User: The target is a Cupin 2 conserved barrel domain-containing protein from Bacteroidota.

Target sequence: MIETYYHDKEGYNPFLIREGWQVAQLNHVAKHGLADIDQIEVHRATDEVFILFKGEAVLIAAKPDDKDVHFECVKMKPGVTYNIPAGTWHNIAMDPEVEIIIVEKSDTHKQDCAYLDLTPLQRNRLYAIIEDVLK

Starting minibinder: GYKSREEAKEALKKQKNEVMRIGARLKRLIYAYNDVLEILIAEGGGNPDQKALQALLAKRKKAVGAQAKKLKAETKDYNANVAAFNQ

The two are predicted to dock like this:
Amino acid sequence: MIETYYHDKEGYNPFLIREGWQVAQLNHVAKHGLADIDQIEVHRATDEVFILFKGEAVLIAAKPDDKDVHFECVKMKPGVTYNIPAGTWHNIAMDPEVEIIIVEKSDTHKQDCAYLDLTPLQRNRLYAIIEDVLK
Amino acid sequence: GYKSREEAKEALKKQKNEVMRIGARLKRLIYAYNDVLEILIAEGGGNPDQKALQALLAKRKKAVGAQAKKLKAETKDYNANVAAFNQ
Repeated sequence: MIETYYHDKEGYNPFLIREGWQVAQLNHVAKHGLADIDQIEVHRATDEVFILFKGEAVLIAAKPDDKDVHFECVKMKPGVTYNIPAGTWHNIAMDPEVEIIIVEKSDTHKQDCAYLDLTPLQRNRLYAIIEDVLK
Repeated sequence: GYKSREEAKEALKKQKNEVMRIGARLKRLIYAYNDVLEILIAEGGGNPDQKALQALLAKRKKAVGAQAKKLKAETKDYNANVAAFNQ
């Protein structure tokens, strides 16, 4: 028997959860807009796989240190599998029509998320890099 | 008919998304401009990269201006199309 899943609302929906793994769909929401990233996050116990279906999205990897944040960004290509290894700070910026599939370990690691707010200077630097990869 | 109205709604949705994309890029270009400006303010005139940074700042200022004009024009066109659809 074949099961089907699709998320047609904004935001994140982990619509398929199994022992040890889950699949979610992330659609555009204001906090993930291409100009609206002001935070990075990290999962220490799971890799996070991102697959873009349509639209334009930028996957952001970050390395914070004592005084600064180093960013690496990629303009995602539809159908390409991107993996963010466990312990890598990241975020994703997306246009309004974007749909993304996320694969990661299931909720058995519930407290596995930390957040860091970007300062205005770090945000400005992030967006200089994002413009370079989108041109 | 139904197809015609549904096609018009889909076209307006695509146009709205494009206007949002243009606006988001304007914000990103402003952030990128501010990134260079803050480097120039912090480092002053003795920086060996001063000329290159000033040239980059001017380029980014032009890009901001051009994108702002584009946003204004595309927003006006979208608003006109919404008004026509609602008649």

Reply: All structures and binding effects discussed here come from computed models of the complex, not from measurements.

User: What does R25->N do? R25, in the binder's first helix, forms a salt bridge with target E131.

Reply: The design is predicted to bind far worse, and no reliable pose emerges. Asparagine is short and neutral, so losing the charge pair is a plausible cause.

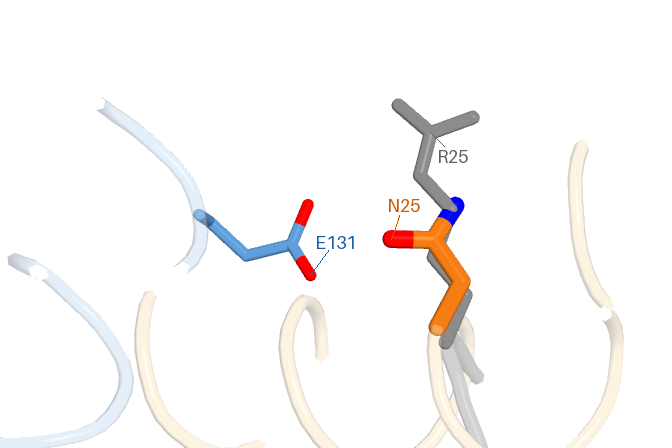
R25->N overlaid on the reference pose near target E131, with the old side chain gray, the new one orange and target residues blue. Throughout, dashed lines are the polar contacts of just the one model drawn; some don't hold up in repeat predictions, and the text doesn't count them.

User: And R25->I, replacing that same partner of E131?

Reply: The calculation strongly disfavors it, again without a trustworthy pose. Neither a polar nor a hydrophobic substitute works, suggesting that the starting design relies on arginine's reach and charge here.

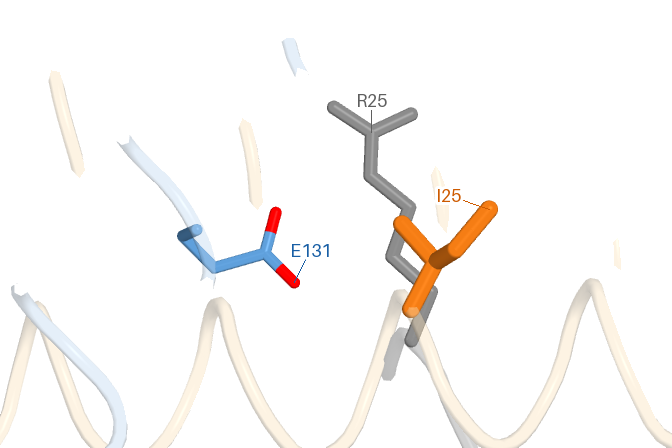
R25->I overlaid on the reference pose near target E131.

User: Binder R21 lies against target D95 and pairs with E97. What about R21->M?

Reply: The modelled interface deteriorates sharply, leaving the binder's placement uncertain. Methionine keeps much of the length, so the positive charge is probably what suits this acidic loop.

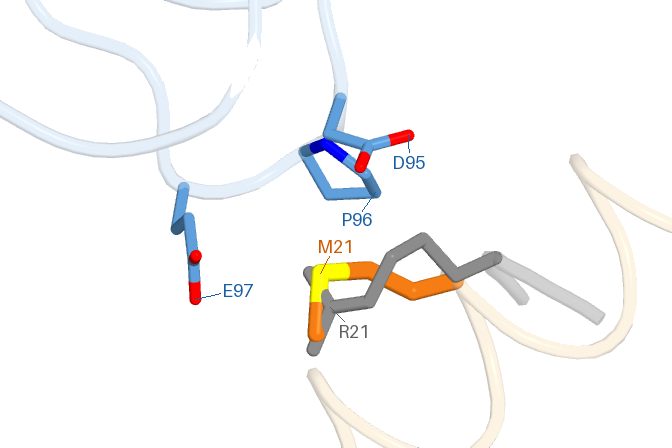
R21->M with target D95, P96 and E97.

User: How does Y31->L fare? The tyrosine rests on R123 and Y127 in a target helix.

Reply: A much weaker binder is expected, with no dependable pose. Leucine is hydrophobic, but may be a poor substitute for a broad, flat ring against these two side chains.

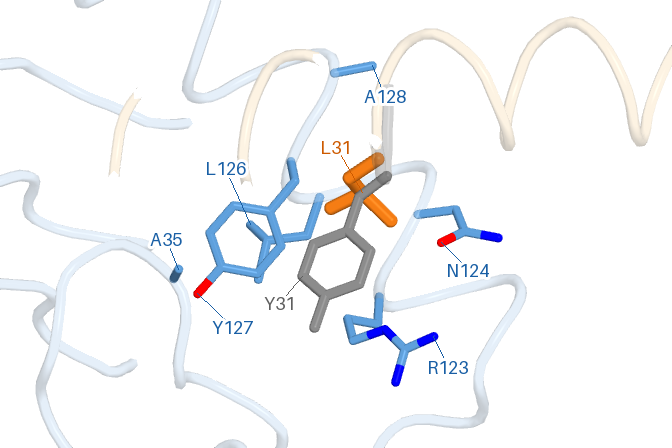
Y31->L overlaid on the reference pose near target R123, N124 and Y127.

User: Binder R28 touches target L34, A35, Y127 and E131, forming a salt bridge with the last. What happens with R28->D?

Reply: It is heavily disfavored, and the model settles on no convincing arrangement. Aspartate would bring a negative charge near E131 and into partly hydrophobic surroundings, both likely costs.

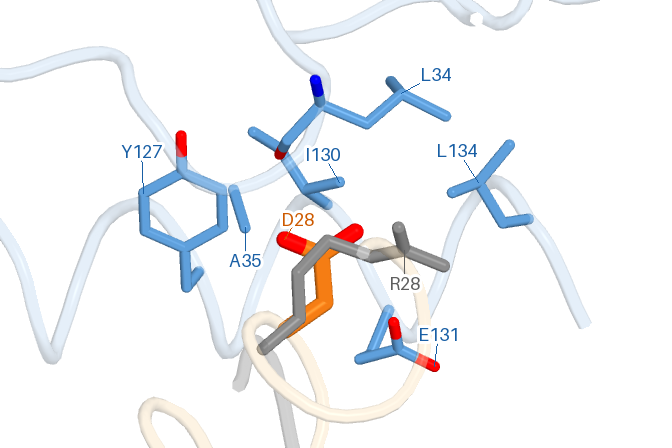
R28->D overlaid on the reference pose near target L34, A35, Y127 and E131.

User: What if Y31->R replaces the ring lying on target R123 and Y127?

Reply: The design is predicted to bind worse. The pose shifts, and the arginine hydrogen-bonds to the backbone of target A35, pairs with target D38 and touches Y127, but sits near the like charge of R123. Binder R28 and L29 lose their packing on E131, and A32 leaves A128. These costs seem to outweigh the gains, which include a salt bridge from binder R21 to target E56.

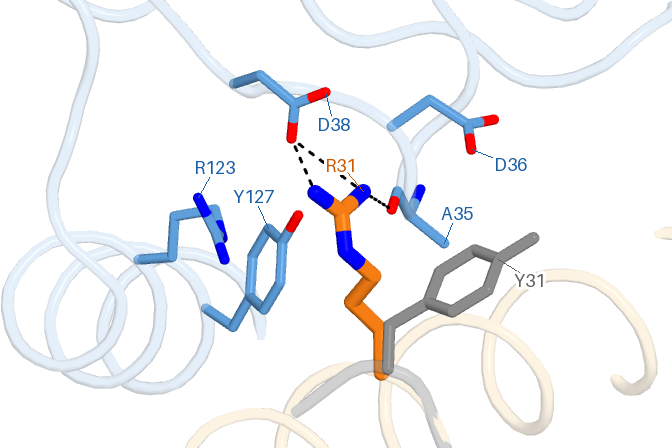
Y31->R near target A35, D38, R123 and Y127, with the old binder overlaid on the new pose.

User: Consider D35->G/R60->Q. Binder D35 contacts target N124, R125 and A128, while R60, in the second helix, only grazes A128 and D132.

Reply: The modelled interface deteriorates. Glycine just brushes N124, Q60 makes no lasting contact, and binder E38 comes away from target L121. Glycine removes packing surface and can loosen a helix, but the effects of the two mutations cannot be separated.

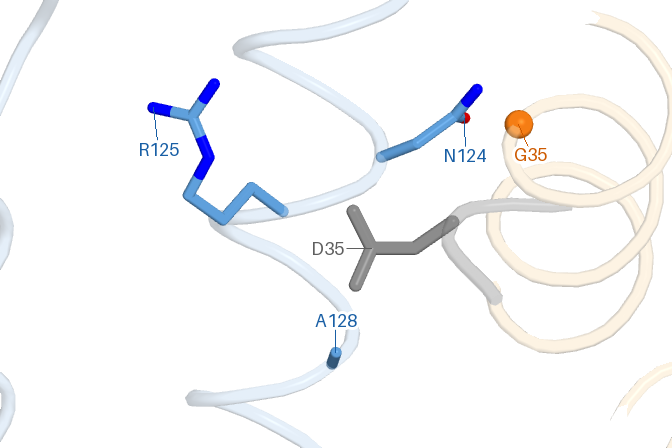
D35->G with target N124, R125 and A128.

User: And A32->L/D35->L? Binder A32 sits against target A128, which D35 also touches along with N124 and R125.

Reply: Predicted binding is far worse, with no credible pose. Leucine may be too bulky for the close approach between A32 and A128, although either mutation could be responsible.

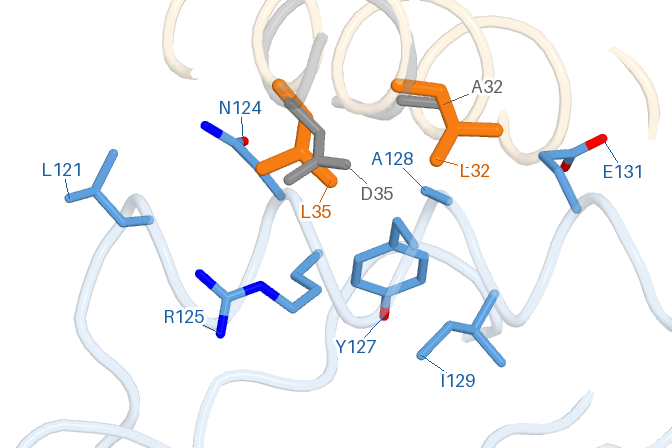
A32->L/D35->L overlaid on the reference pose near target N124, R125, A128 and E131.

User: What does D35->Y do to that patch of target N124, R125 and A128?

Reply: The modelled interface improves, and this design becomes the reference. Tyrosine lies against N124 and R125 and extends to target L121. Its ring probably covers this helical surface better than a small, charged aspartate.

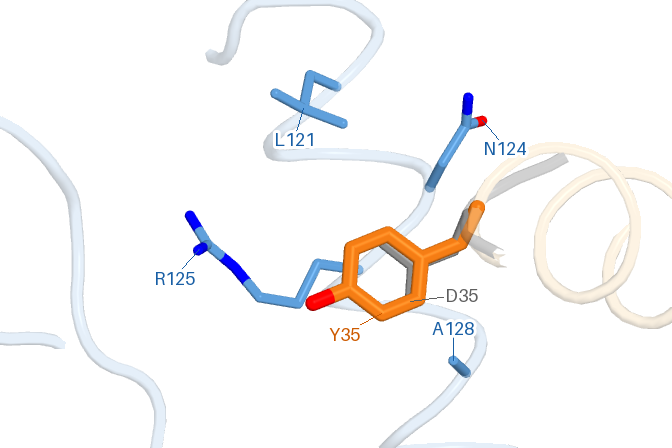
D35->Y with target L121, N124, R125 and A128.

User: With Y35 in place, what about R28->K/Y31->R? R28 touches target L34, A35 and Y127 and pairs with E131; Y31 contacts R123, N124 and Y127.

Reply: The calculation strongly disfavors the pair and yields no reliable pose. Y31->R is already unfavorable alone in the starting design, but lysine's share cannot be read from this combination.

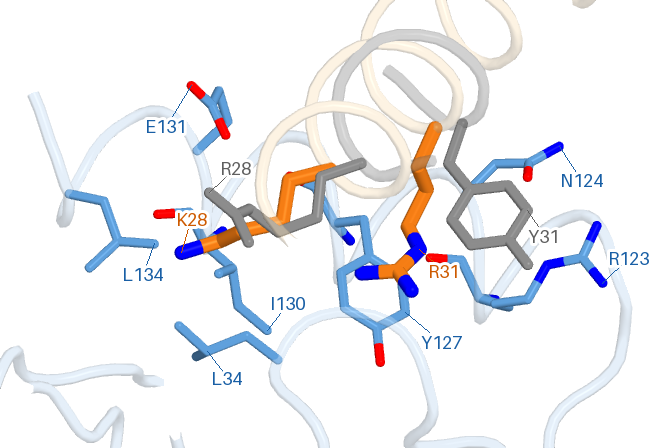
R28->K/Y31->R overlaid on the reference pose near target L34, R123, Y127 and E131.

User: How about A24->S/V36->R? Binder A24 barely reaches target A35, and V36 has no consistent target contact.

Reply: This is expected to be a stronger binder, and both mutations join the reference. S24 hydrogen-bonds to the backbone of target A35, and R36 forms a salt bridge with target D132. Either could explain the gain. It comes despite the loss of binder R25's salt bridge and L29's contact with E131, and of a hydrogen bond from binder E38 to target N124.

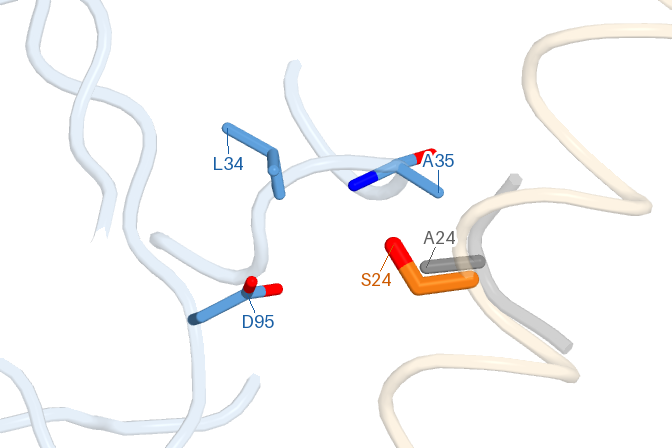
A24->S with target L34, A35 and D95.

User: Binder Y33 makes no sustained contact with the target. What does Y33->F do?

Reply: It is predicted to bind better and is carried forward. F33 also stays clear of the target, and the salt bridge from binder R36 to D132 disappears, so the contacts do not explain the gain. An effect on the binder's own packing is possible.

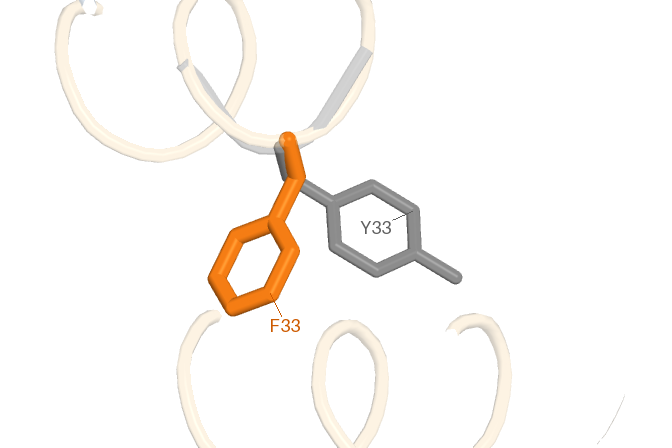
Y33->F, with no target residue near enough to be drawn.

User: And Y31->I, where the tyrosine now covers target R123, N124 and Y127?

Reply: The modelled interface deteriorates greatly. Isoleucine still touches N124 and Y127 but misses R123, and binder E38 loses L121. Together with the leucine and arginine results, this points to a need for the aromatic ring's reach and shape.

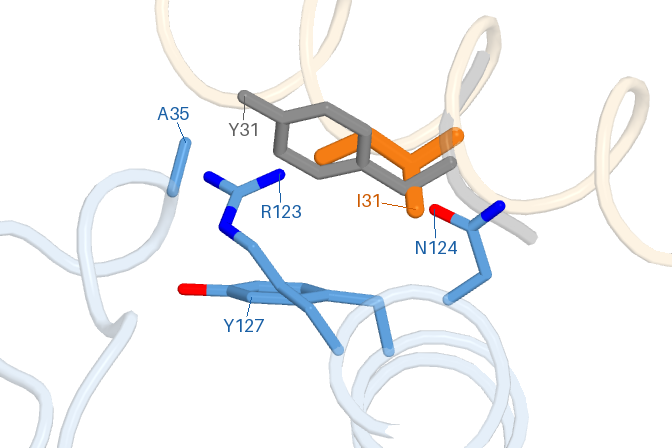
Y31->I with target A35, R123, N124 and Y127.

User: What about R28->A, removing the long side chain that meets target L34, A35, Y127 and E131?

Reply: Predicted binding is about the same, so the reference stays. Alanine keeps contact with A35 and Y127. Binder R25 now touches L34 and pairs with target E56, while R21 trades its E97 salt bridge for contact with P96. These adjustments may compensate, and the R28 salt bridge appears dispensable in this background.

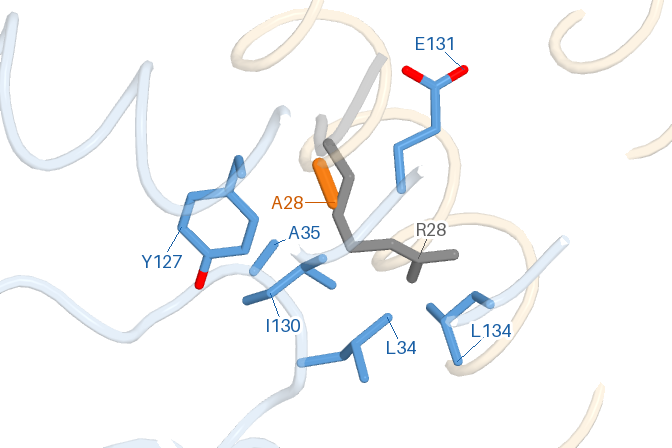
R28->A with target L34, A35, Y127 and E131.

User: How does R28->K alone fare among those same target neighbors?

Reply: It is expected to be a much weaker binder. Lysine keeps the E131 salt bridge and touches L34, Y127 and I130, but loses target A35. Binder Y31 also leaves R123, and R21 loses its pairing with E97. Since alanine is tolerated, lysine may be disturbing the surrounding fit; positive charge alone is evidently not enough.

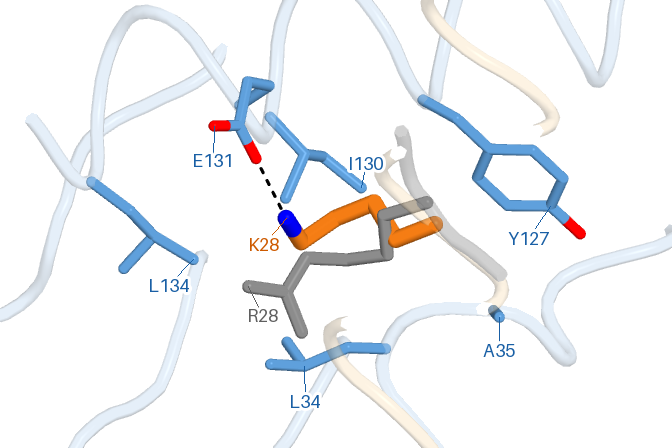
R28->K with target L34, A35, Y127, I130 and E131.

User: Binder Y35 now lies across target L121, N124, R125 and A128. What happens with Y35->W?

Reply: The modelled interface is essentially unchanged, and tyrosine is retained. Tryptophan touches the same residues, suggesting that the patch accommodates a larger ring but gains nothing from it.

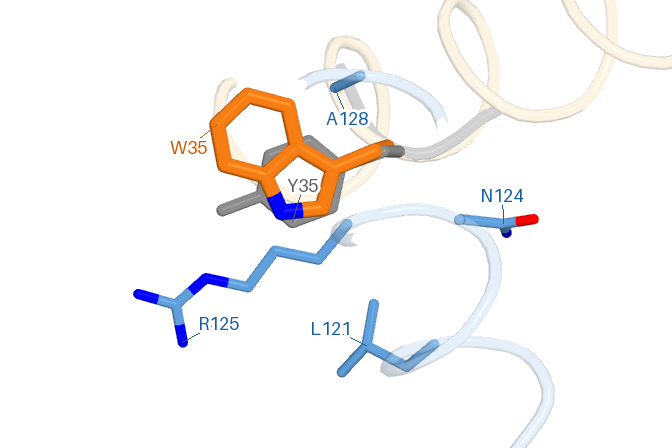
Y35->W with target L121, N124, R125 and A128.

User: In the current reference, binder E38 touches target L121 and again hydrogen-bonds to N124. What about E38->N?

Reply: The calculation has no real preference, so E38 stays. Asparagine keeps the L121 contact without the hydrogen bond, and binder A32 picks up target E131. The hydrogen bond seems to contribute little, or its loss is offset.

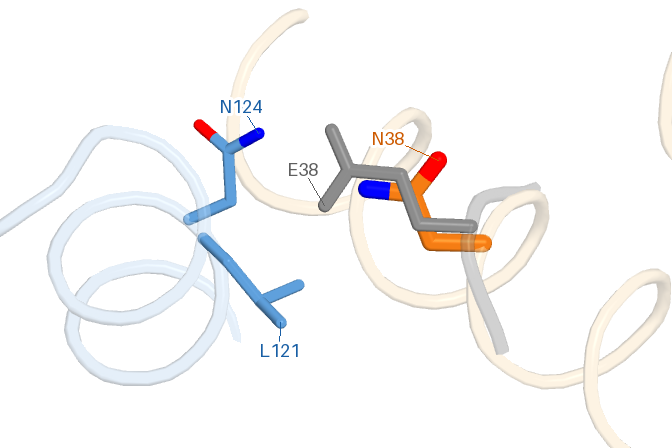
E38->N with target L121 and N124.

User: And E38->Q, at that same contact with L121 and N124?

Reply: It is predicted to bind about as well, and the reference is unchanged. Glutamine preserves both the packing and the hydrogen bond, so the negative charge appears unnecessary.

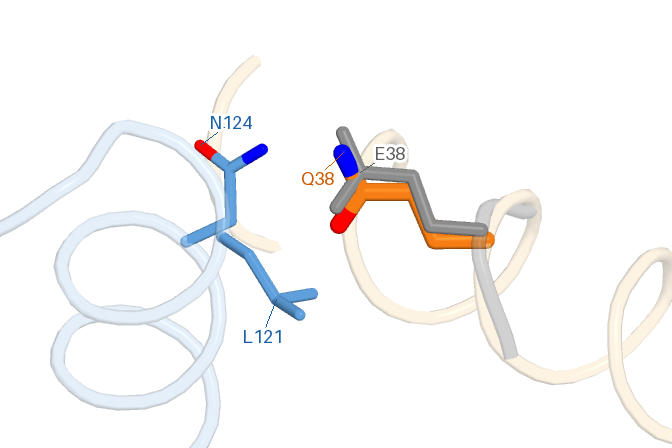
E38->Q with target L121 and N124.

User: What does R25->M/Y35->F do? Binder R25 now only skims target E131, while Y35 contacts L121, N124, R125 and A128.

Reply: The pair is disfavored by the calculation. M25 has no stable target contact, and F35 keeps N124, R125 and A128 but loses L121. Tyrosine's hydroxyl may supply useful reach, or R25 may still attract the acidic surface nearby. This design cannot distinguish the two.

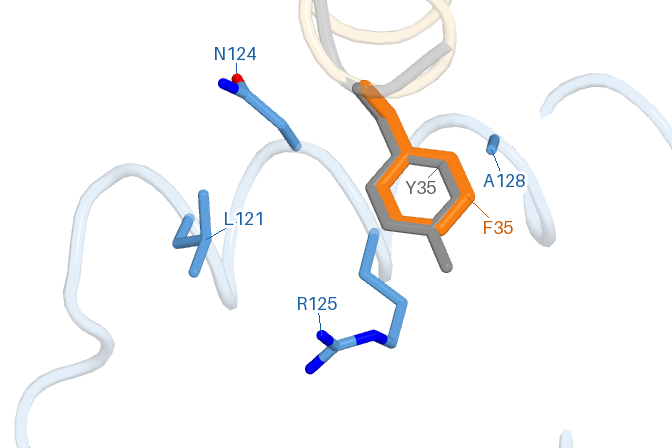
Y35->F with target L121, N124, R125 and A128.

User: Which design is best overall?

Reply: It is the one carrying A24->S/Y33->F/D35->Y/V36->R, which has a confidently modelled interface and is predicted to bind far better than the start.

Its sequence is: GYKSREEAKEALKKQKNEVMRIGSRLKRLIYAFNYRLEILIAEGGGNPDQKALQALLAKRKKAVGAQAKKLKAETKDYNANVAAFNQ

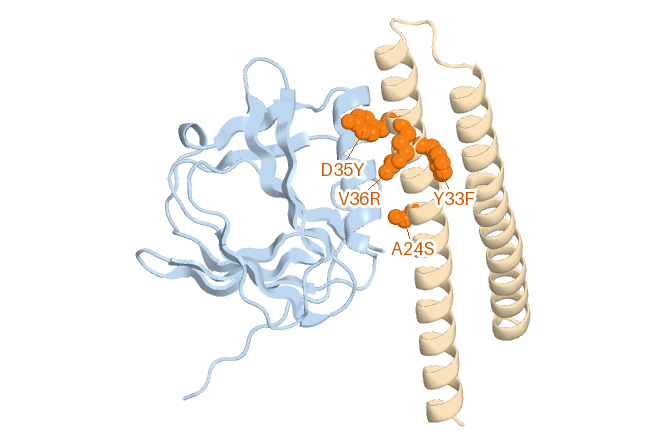
The whole final complex, with the target pale blue, the binder pale orange and side chains that differ from the start as orange spheres.

User: What does this target want from a binder?

Reply: The predictions favor a helix that lays two aromatic side chains along the target helix running through L121 and A128. Binder position 31 prefers tyrosine against R123, N124 and Y127, while position 35 takes tyrosine or tryptophan across L121, N124, R125 and A128. Between them, a small residue at 32 probably suits target A128, though it is never varied alone.

At the target's loops, arginine is favored at binder position 21, beside D95 and E97. Binder N17 and M20 on target P96, and K27 paired with target D36, also support the modelled interface but are untested. Position 28 accepts arginine or alanine, and position 38 accepts glutamate, glutamine or asparagine against target L121. Arginine is the safest choice at 25, even though its salt bridge fades. S24 and R36 are favored as a pair, and F33 helps without touching the target.

The calculations argue against leucine, isoleucine or arginine at 31, aspartate or lysine at 28, methionine at 21, and asparagine or isoleucine at 25. Glycine, leucine and phenylalanine at 35 appear only in disfavored pairs, so the case against them is less certain.